# Substitutions in an antibody Fv modelled against ribosomal protein uS11

An arginine projecting from a helix, within reach of both antibody chains, marked the centre of the site on small ribosomal subunit protein uS11 from Korarchaeum cryptofilum. All structures and outcomes described here were computed, not measured, and real binding may differ.

Target sequence: MSTERKGKIGVAHIYSSFNDTIVHITDITGAETLARYSGGMFVDADRLEGSPYAALKAAMAAAKEAQRKGITHLIVKVRAPGGIKSRIPGPGATAAIRGLSRSQLTLIRVEDVTPIPHDGCRRPHGRRGRRV

Starting Fv: VH: EVQLVQSGAEVKKPGESLKISCKGSGYTFTNSIFGWVRQMPGKGLEWMGMIVPYNSEIYYSEKFKVQVTISADKSISTAYLQWSSLKASDTAMYYCARSFNWFDRLAVYWGQGTLVTVSS VL: DIVMTQTPLSLSVTPGQPASISCRSSQSLLGNDGLSYLHWYLQKPGQSPQLLIYEAIMRESGVPDRFSGSGSGTDFTLKISRVEAEDVGVYYCMQSVHTPYTFGQGTKVEIK

Computed backbone of the complex, before any changes:
Amino acid sequence: MSTERKGKIGVAHIYSSFNDTIVHITDITGAETLARYSGGMFVDADRLEGSPYAALKAAMAAAKEAQRKGITHLIVKVRAPGGIKSRIPGPGATAAIRGLSRSQLTLIRVEDVTPIPHDGCRRPHGRRGRRV
Amino acid sequence: EVQLVQSGAEVKKPGESLKISCKGSGYTFTNSIFGWVRQMPGKGLEWMGMIVPYNSEIYYSEKFKVQVTISADKSISTAYLQWSSLKASDTAMYYCARSFNWFDRLAVYWGQGTLVTVSS
Amino acid sequence: DIVMTQTPLSLSVTPGQPASISCRSSQSLLGNDGLSYLHWYLQKPGQSPQLLIYEAIMRESGVPDRFSGSGSGTDFTLKISRVEAEDVGVYYCMQSVHTPYTFGQGTKVEIK
């Protein structure tokens, strides 16, 4: 449609749960996954050292992979735990945002997209559901 | 590629004014924080202050707040450090440094330095 | 202002031997995100400073794995497992948790 003289915009979805943070980068529509990493993939033997640094590492890995696939700009969407509209993201989400900023990708904006659960429509109730 | 190019060395007399520059390239200027660091001859590094072009905020170390002015010109991607009246004690190497992003307060890219010599 | 204290101020090392530099801060460098905002820079002779370690333990891209950082809160350590000739220079710790940002005094590393 438009002239693509500059880089491509991706969307970084940050899901912050109890002790894990997931960084999922997609194309602008959200339909195509470009990178997906979790803090759990970067936990070393030292669990105390791991949580915010694991989120940081996951975000950096996701950003690097997205950059290799041609992404230059990110819109960051944060889903806070407990469904609370984000006033302040938790430590894992904040560390992930810092990790994205450690790349050469330009962060356009950070949005709180914590959903209001819809009764019976989309997600099974209970735990975090399956990763797709 | 990201580059920071500082203006050339300066030889000045006490009481003169001076404005040195740090031009960035290979990135969007407003996506970074720009800091200034002094290194007196044979001494360590001293943080002087920084400018956040995104929201035009400027932060100074109290030691330097009265002595220098930090500014930027977004239209030419350039940060500045300026004295209205130099002293011999201002003789030093001055580095500019920038972050990856305006969220980030970490100086990663450094200019080559500008040597300022102030002598009578 | 947060005072950053490095020890030793000078270190003479036989090539291939380990080196260790300590940095202590007068206040905690822990950010709200759980990261310690303590960074290590190397200034080689005649060069601009270069980033080695950020947020206490994270190695900057292109930095050899013989460099490692550790510590949290107020006590931090930079280790070089095997010092090489190109590691000569002055090492600085620096905090970026509260303005004004501050550097340690520097540790000069030389080869014997």

Numbering is sequential along each chain and follows no antibody scheme. Initially, that arginine, target R98, formed a salt bridge with light D33, while target R102 paired with heavy D104. Light CDR-L1 and CDR-L2 surrounded target Y53. Each candidate was made from the best design so far, called the template, and its substitutions were carried forward only where stated.

## Candidate 1

Heavy F100Y and V108P changed a ring resting on target R102 and a valine grazing it. Given both, the model expected essentially unaltered binding. The tyrosine also reached target S101, while the proline made no lasting contact; small gains and losses may have cancelled.

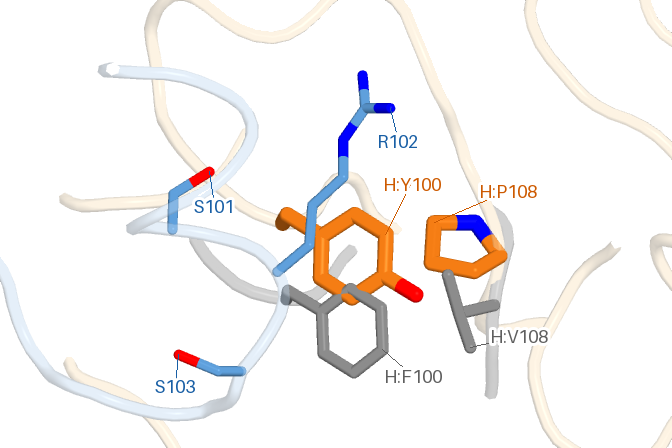
Heavy F100Y and V108P, with old side chains gray, new ones orange, and target S101, R102 and S103 blue. These views use one predicted model apiece and draw its polar contacts as dashes; the description keeps to bonds found in a majority of the models.

## Candidate 2

Heavy N101S and F103Y accompanied light N32S. Heavy N101 had touched target S101, L105 and L107, and heavy F103 target R98, L107 and V110; light N32 had no steady partner. This variant was a predicted stronger binder and became the template. Heavy Y103 lay against target I97 and R98, heavy W102 hydrogen-bonded to the target L107 backbone, and heavy D104 paired with target R98. CDR-H3 may have seated better as a whole.

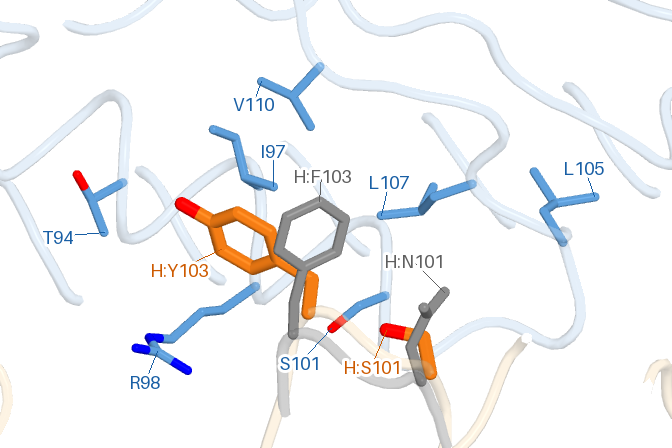
Heavy F103Y and N101S near target I97, R98, S101 and L107.

## Candidate 3

Heavy Y103N and R105Y were combined with light L35W. Heavy Y103 had covered target I97 and R98, heavy R105 had grazed that arginine, and light L35 had met target P52, Y53 and A95. Predicted target engagement fell sharply. The Fv could not be placed reliably, leaving the cause unresolved.

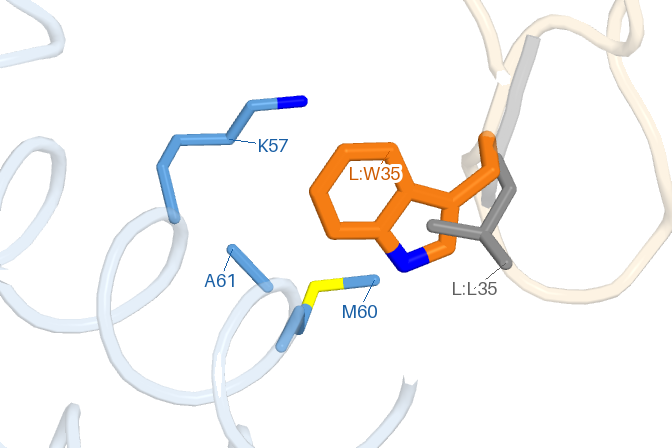
Light L35W near target K57, M60 and A61, with the template superposed on the new pose.

## Candidate 4

Heavy Y103F removed the hydroxyl from the ring lying on target I97 and R98. Given this substitution, the model expected greatly diminished binding. The ring now met target I97 and R131, and heavy W102 lost its hold on target L107 and V110. The hydroxyl may have helped orient the loop, although it had shown no hydrogen bond to the target.

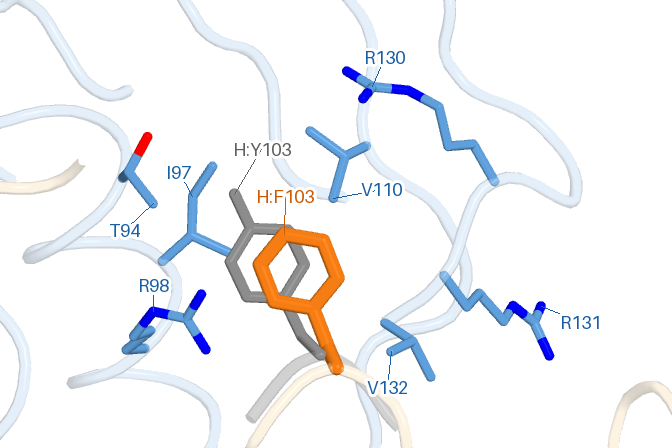
Heavy Y103F with target I97, R98, V110 and R131.

## Candidate 5

Heavy Y54E and F100R came with light Y101L. The heavy residues had respectively brushed target I108 and rested on target R102; the light tyrosine had no regular contact. The variant was a far weaker predicted binder, with no dependable pose. Placing arginine near the target's arginines may have contributed.

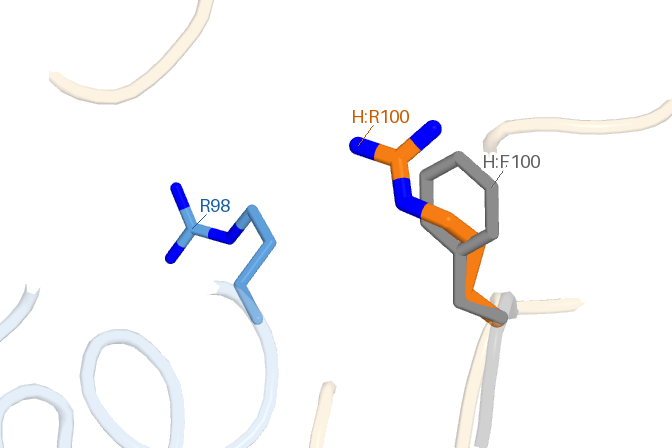
Heavy F100R near target R98, with the template superposed on the new pose.

## Candidate 6

Heavy N31S, heavy F100S and light S36M altered residues touching target T106, R102 and Y53, respectively. Computed engagement was greatly reduced relative to the template. The pose was too uncertain to implicate any one substitution.

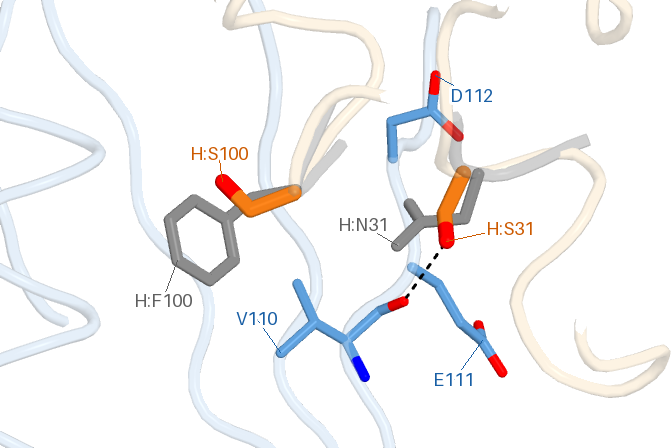
Heavy N31S and F100S near target V110, E111 and D112, with the template superposed on the new pose.

## Candidate 7

Heavy R105T replaced an arginine grazing target R98, and light S36N a serine whose backbone hydrogen-bonded to target Y53. Given the pair, the model expected diminished binding. The asparagine added a hydrogen bond to target Y53, while the threonine made no steady contact. These contacts did not explain the decline.

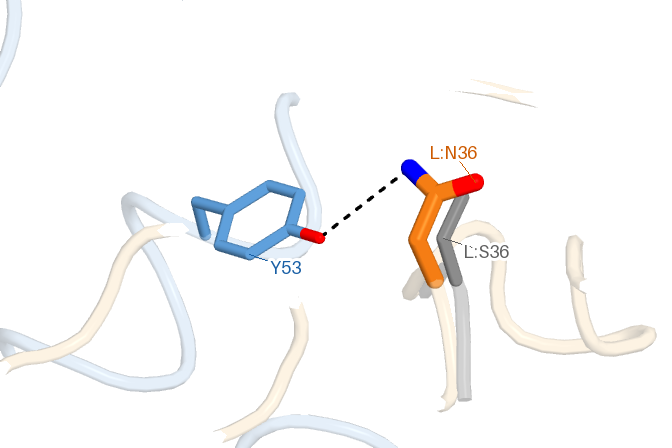
Light S36N beside target Y53.

## Candidate 8

Heavy F100Y, now alone, added a hydroxyl to the ring on target R102. This variant was a stronger binder in the model and became the template. The ring kept its contact, and heavy D104 also packed against target R102. Aromatic faces suit arginine's flat, charged end, and tyrosine may have settled this arrangement.

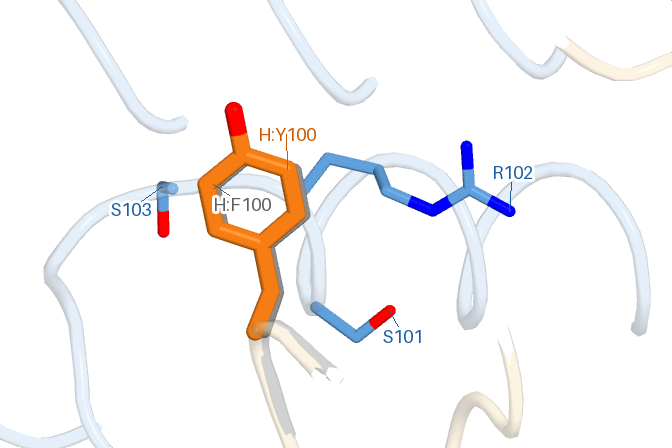
Heavy F100Y with target S101, R102 and S103.

## Candidate 9

Heavy S101N restored asparagine where serine had touched target S101. Predicted engagement was comparable to the template's. The asparagine regained target L107 and a hydrogen bond to the target L105 backbone, perhaps only repaying the cost of burying its amide.

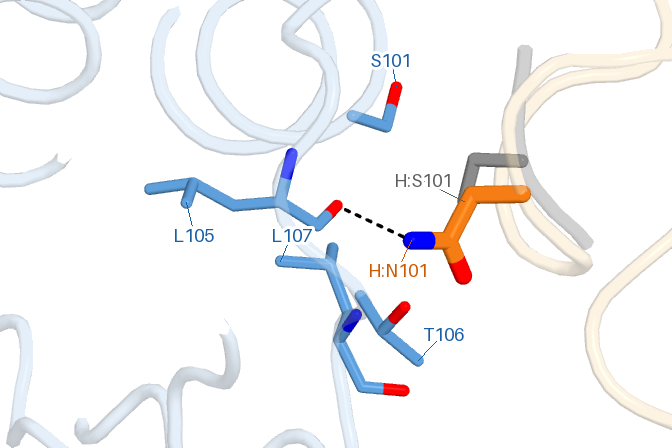
Heavy S101N with target S101, L105 and L107.

## Candidate 10

Heavy Y100A removed the ring lying against target R102. Given alanine, the model expected weaker binding. The alanine only brushed target S101, and heavy D104, heavy L106 and light E55 lost contacts with target R102. In this template, the ring apparently helped organize its neighbours.

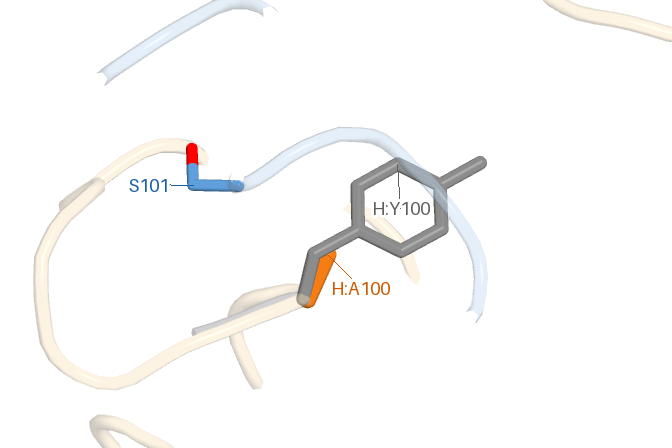
Heavy Y100A near target S101, with the template superposed on the new pose.

## Candidate 11

Heavy Y103V shortened the side chain spanning target I97, R98 and V110. The variant was a weaker predicted binder. Valine packed on target L107 instead, and heavy D104 lost its salt bridge to target R98, suggesting that a small branched residue could not hold the loop in the same way.

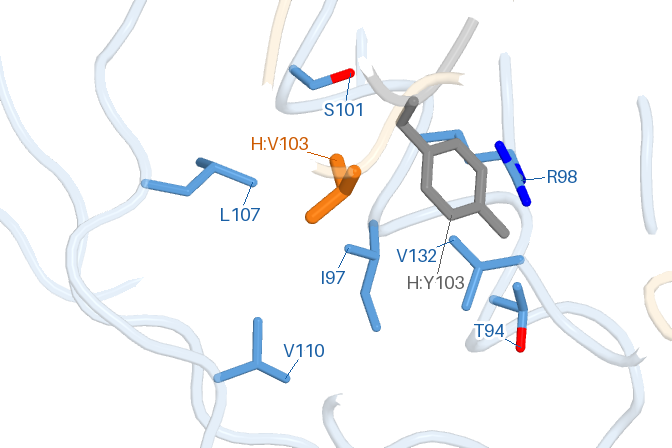
Heavy Y103V with target I97, R98, L107 and V110.

## Candidate 12

Heavy S101N and light S36N replaced serines touching target S101 and Y53, respectively. Modelled engagement remained about level. Heavy N101 again reached target L105 and L107, and light N36 kept the backbone hydrogen bond. Lost packing around target R98 and R102 may have offset the gains.

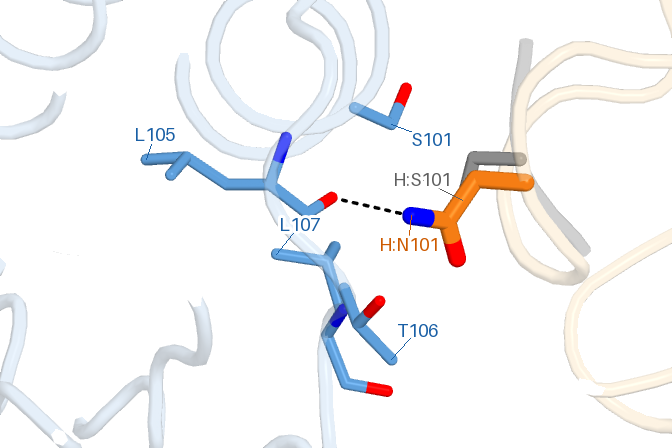
Heavy S101N beside target S101, L105, T106 and L107.

## Candidate 13

Heavy Y109Q changed a residue with no persistent target contact in the template. Given glutamine, the model expected much weaker binding. The new residue also lacked a partner, but CDR-H3 lost packing on target R98 and R102. The tyrosine may therefore have supported the loop from within the antibody.

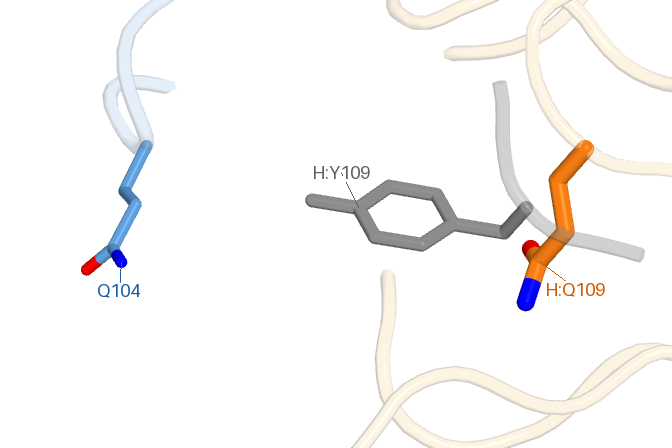
Heavy Y109Q near target Q104.

## Candidate 14

Heavy N31Q changed a residue on target T106, while heavy Y100Q and light Y54Q replaced rings on target R102. The variant was a far weaker computed binder. The glutamines kept those partners and added hydrogen bonds, but heavy D104 lost its salt bridges to target R98 and R102, which probably mattered more.

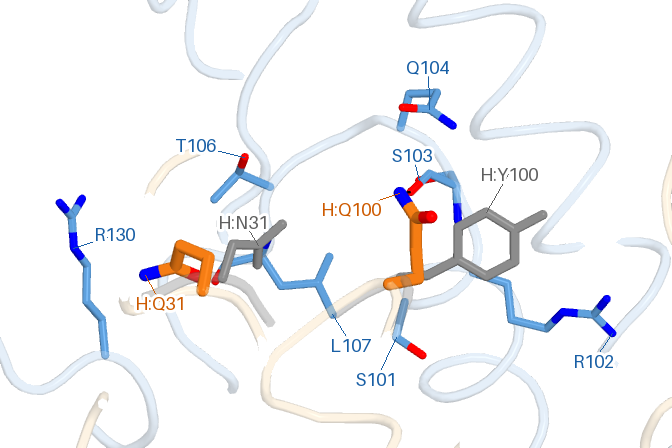
Heavy Y100Q and N31Q with target R102, S103 and T106.

## Candidate 15

Heavy Y54L replaced a ring grazing target I108, and light Y37H one that packed against and hydrogen-bonded to target R98. Predicted engagement improved, and both substitutions entered the template. The histidine kept the packing without the hydrogen bond, and the leucine had no steady contact. The contacts did not account for the gain, and neither substitution was tested alone.

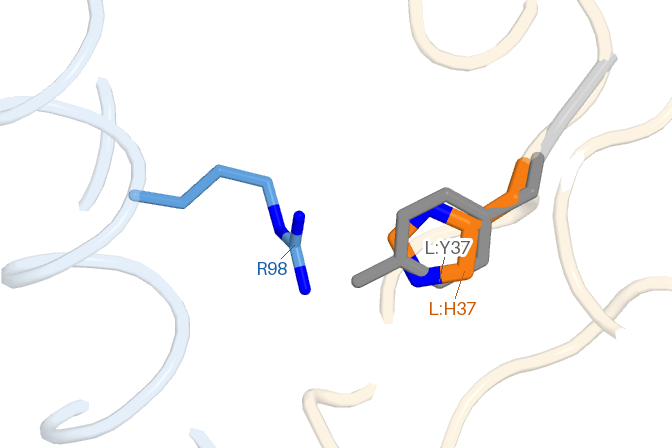
Light Y37H beside target R98.

## Candidate 16

Heavy Y100A again removed the ring from target R102, this time in the updated template. Given this substitution, the model expected roughly unchanged binding. Alanine skimmed target S101 and R102, while heavy Y27 reached target Q104, and heavy T30 and L54 met target V132. These additions may have compensated, making the ring's value dependent on its background.

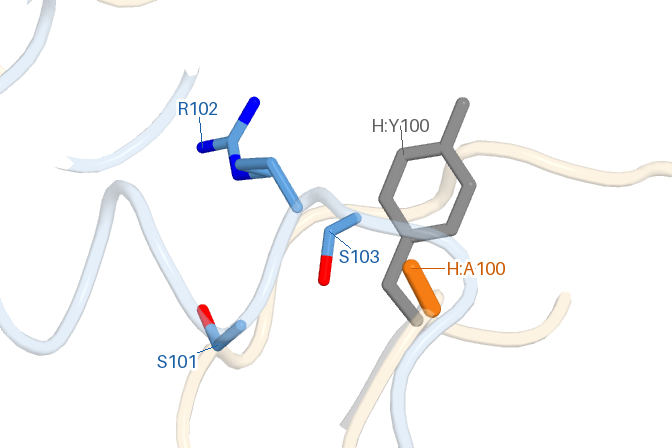
Heavy Y100A with target S101, R102 and S103.

## Candidate 17

Heavy W102L accompanied light D33E and M58Y. The tryptophan had held target L107, the aspartate target T94 and R98, and the methionine target Y53, L56 and K57. The variant was a much weaker predicted binder and had no trustworthy pose. Disturbing several parts of the interface together may have been too disruptive.

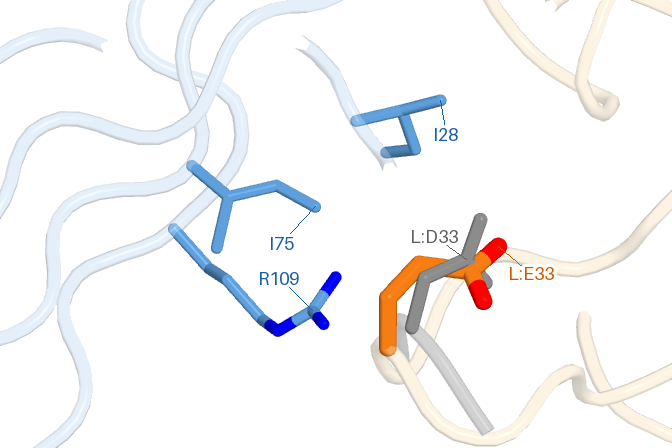
Light D33E near target I28, I75 and R109, with the template superposed on the new pose.

## Candidate 18

Heavy W102V, heavy V108Y and light E55L changed residues that had held target L107, grazed target R102 and touched target Y53, respectively. Computed engagement was reduced. Light L55 kept the backbone hydrogen bond to target Y53 and reached target L56, but neither new heavy residue made lasting contact. Losing the tryptophan's contacts and the salt bridge from heavy D104 to target R98 plausibly contributed.

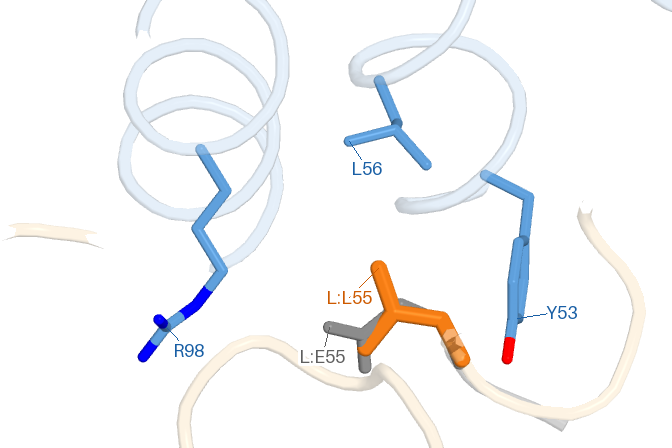
Light E55L with target Y53, L56 and R98.

## Candidate 19

Heavy Y103W enlarged the ring on target I97, R98 and V110. Given tryptophan, the model expected similar binding. The indole covered target T94, I97, R98 and S101. Like tyrosine, it offered a large aromatic surface with a polar group, which may explain why it was tolerated where phenylalanine and valine were not.

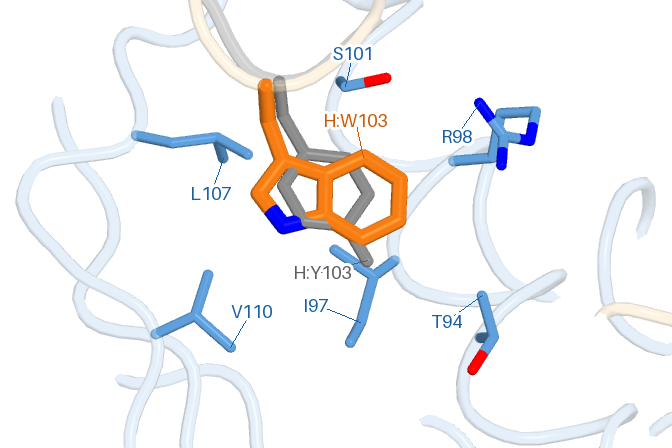
Heavy Y103W with target T94, I97, R98 and S101.

## The final design and what the predictions favoured

Candidate 15 was the best design overall, predicted to bind far better than the start. It carried heavy Y54L, F100Y, N101S and F103Y with light N32S and Y37H.

Final Fv: VH: EVQLVQSGAEVKKPGESLKISCKGSGYTFTNSIFGWVRQMPGKGLEWMGMIVPLNSEIYYSEKFKVQVTISADKSISTAYLQWSSLKASDTAMYYCARSYSWYDRLAVYWGQGTLVTVSS VL: DIVMTQTPLSLSVTPGQPASISCRSSQSLLGSDGLSHLHWYLQKPGQSPQLLIYEAIMRESGVPDRFSGSGSGTDFTLKISRVEAEDVGVYYCMQSVHTPYTFGQGTKVEIK

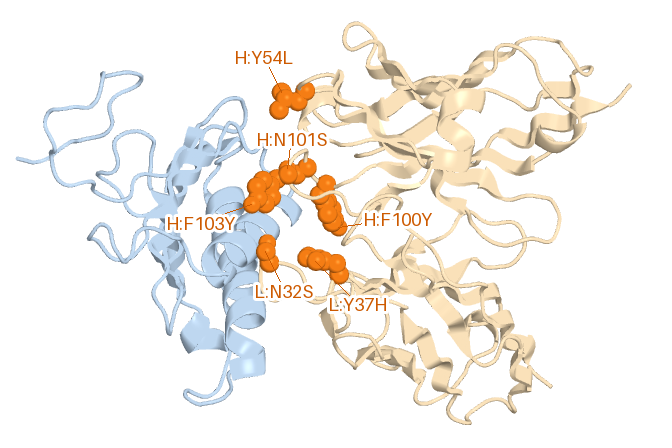
The final complex, with the target pale blue, the binder pale orange and side chains differing from the start as orange spheres.

Within a moderately confident interface, the predictions favoured surrounding target R98 and R102 with carboxylates and rings. Heavy D104 bridged both arginines; light D33, light H37 and heavy Y103 met target R98; and light E60, light Y54 and heavy Y100 met target R102. On the flanks, hydrophobic light L35, I57 and M58 enclosed target Y53, and heavy W102 held target L107.

The clearest modelled preference was for tyrosine or tryptophan at heavy 103. Tyrosine surpassed phenylalanine at heavy 100, although alanine was tolerated in the final background, and heavy 101 accepted serine or asparagine. The predictions argued against phenylalanine or small residues at heavy 103, replacing heavy Y109 with glutamine, and combinations that broke the heavy D104 salt bridges, even when new hydrogen bonds appeared elsewhere.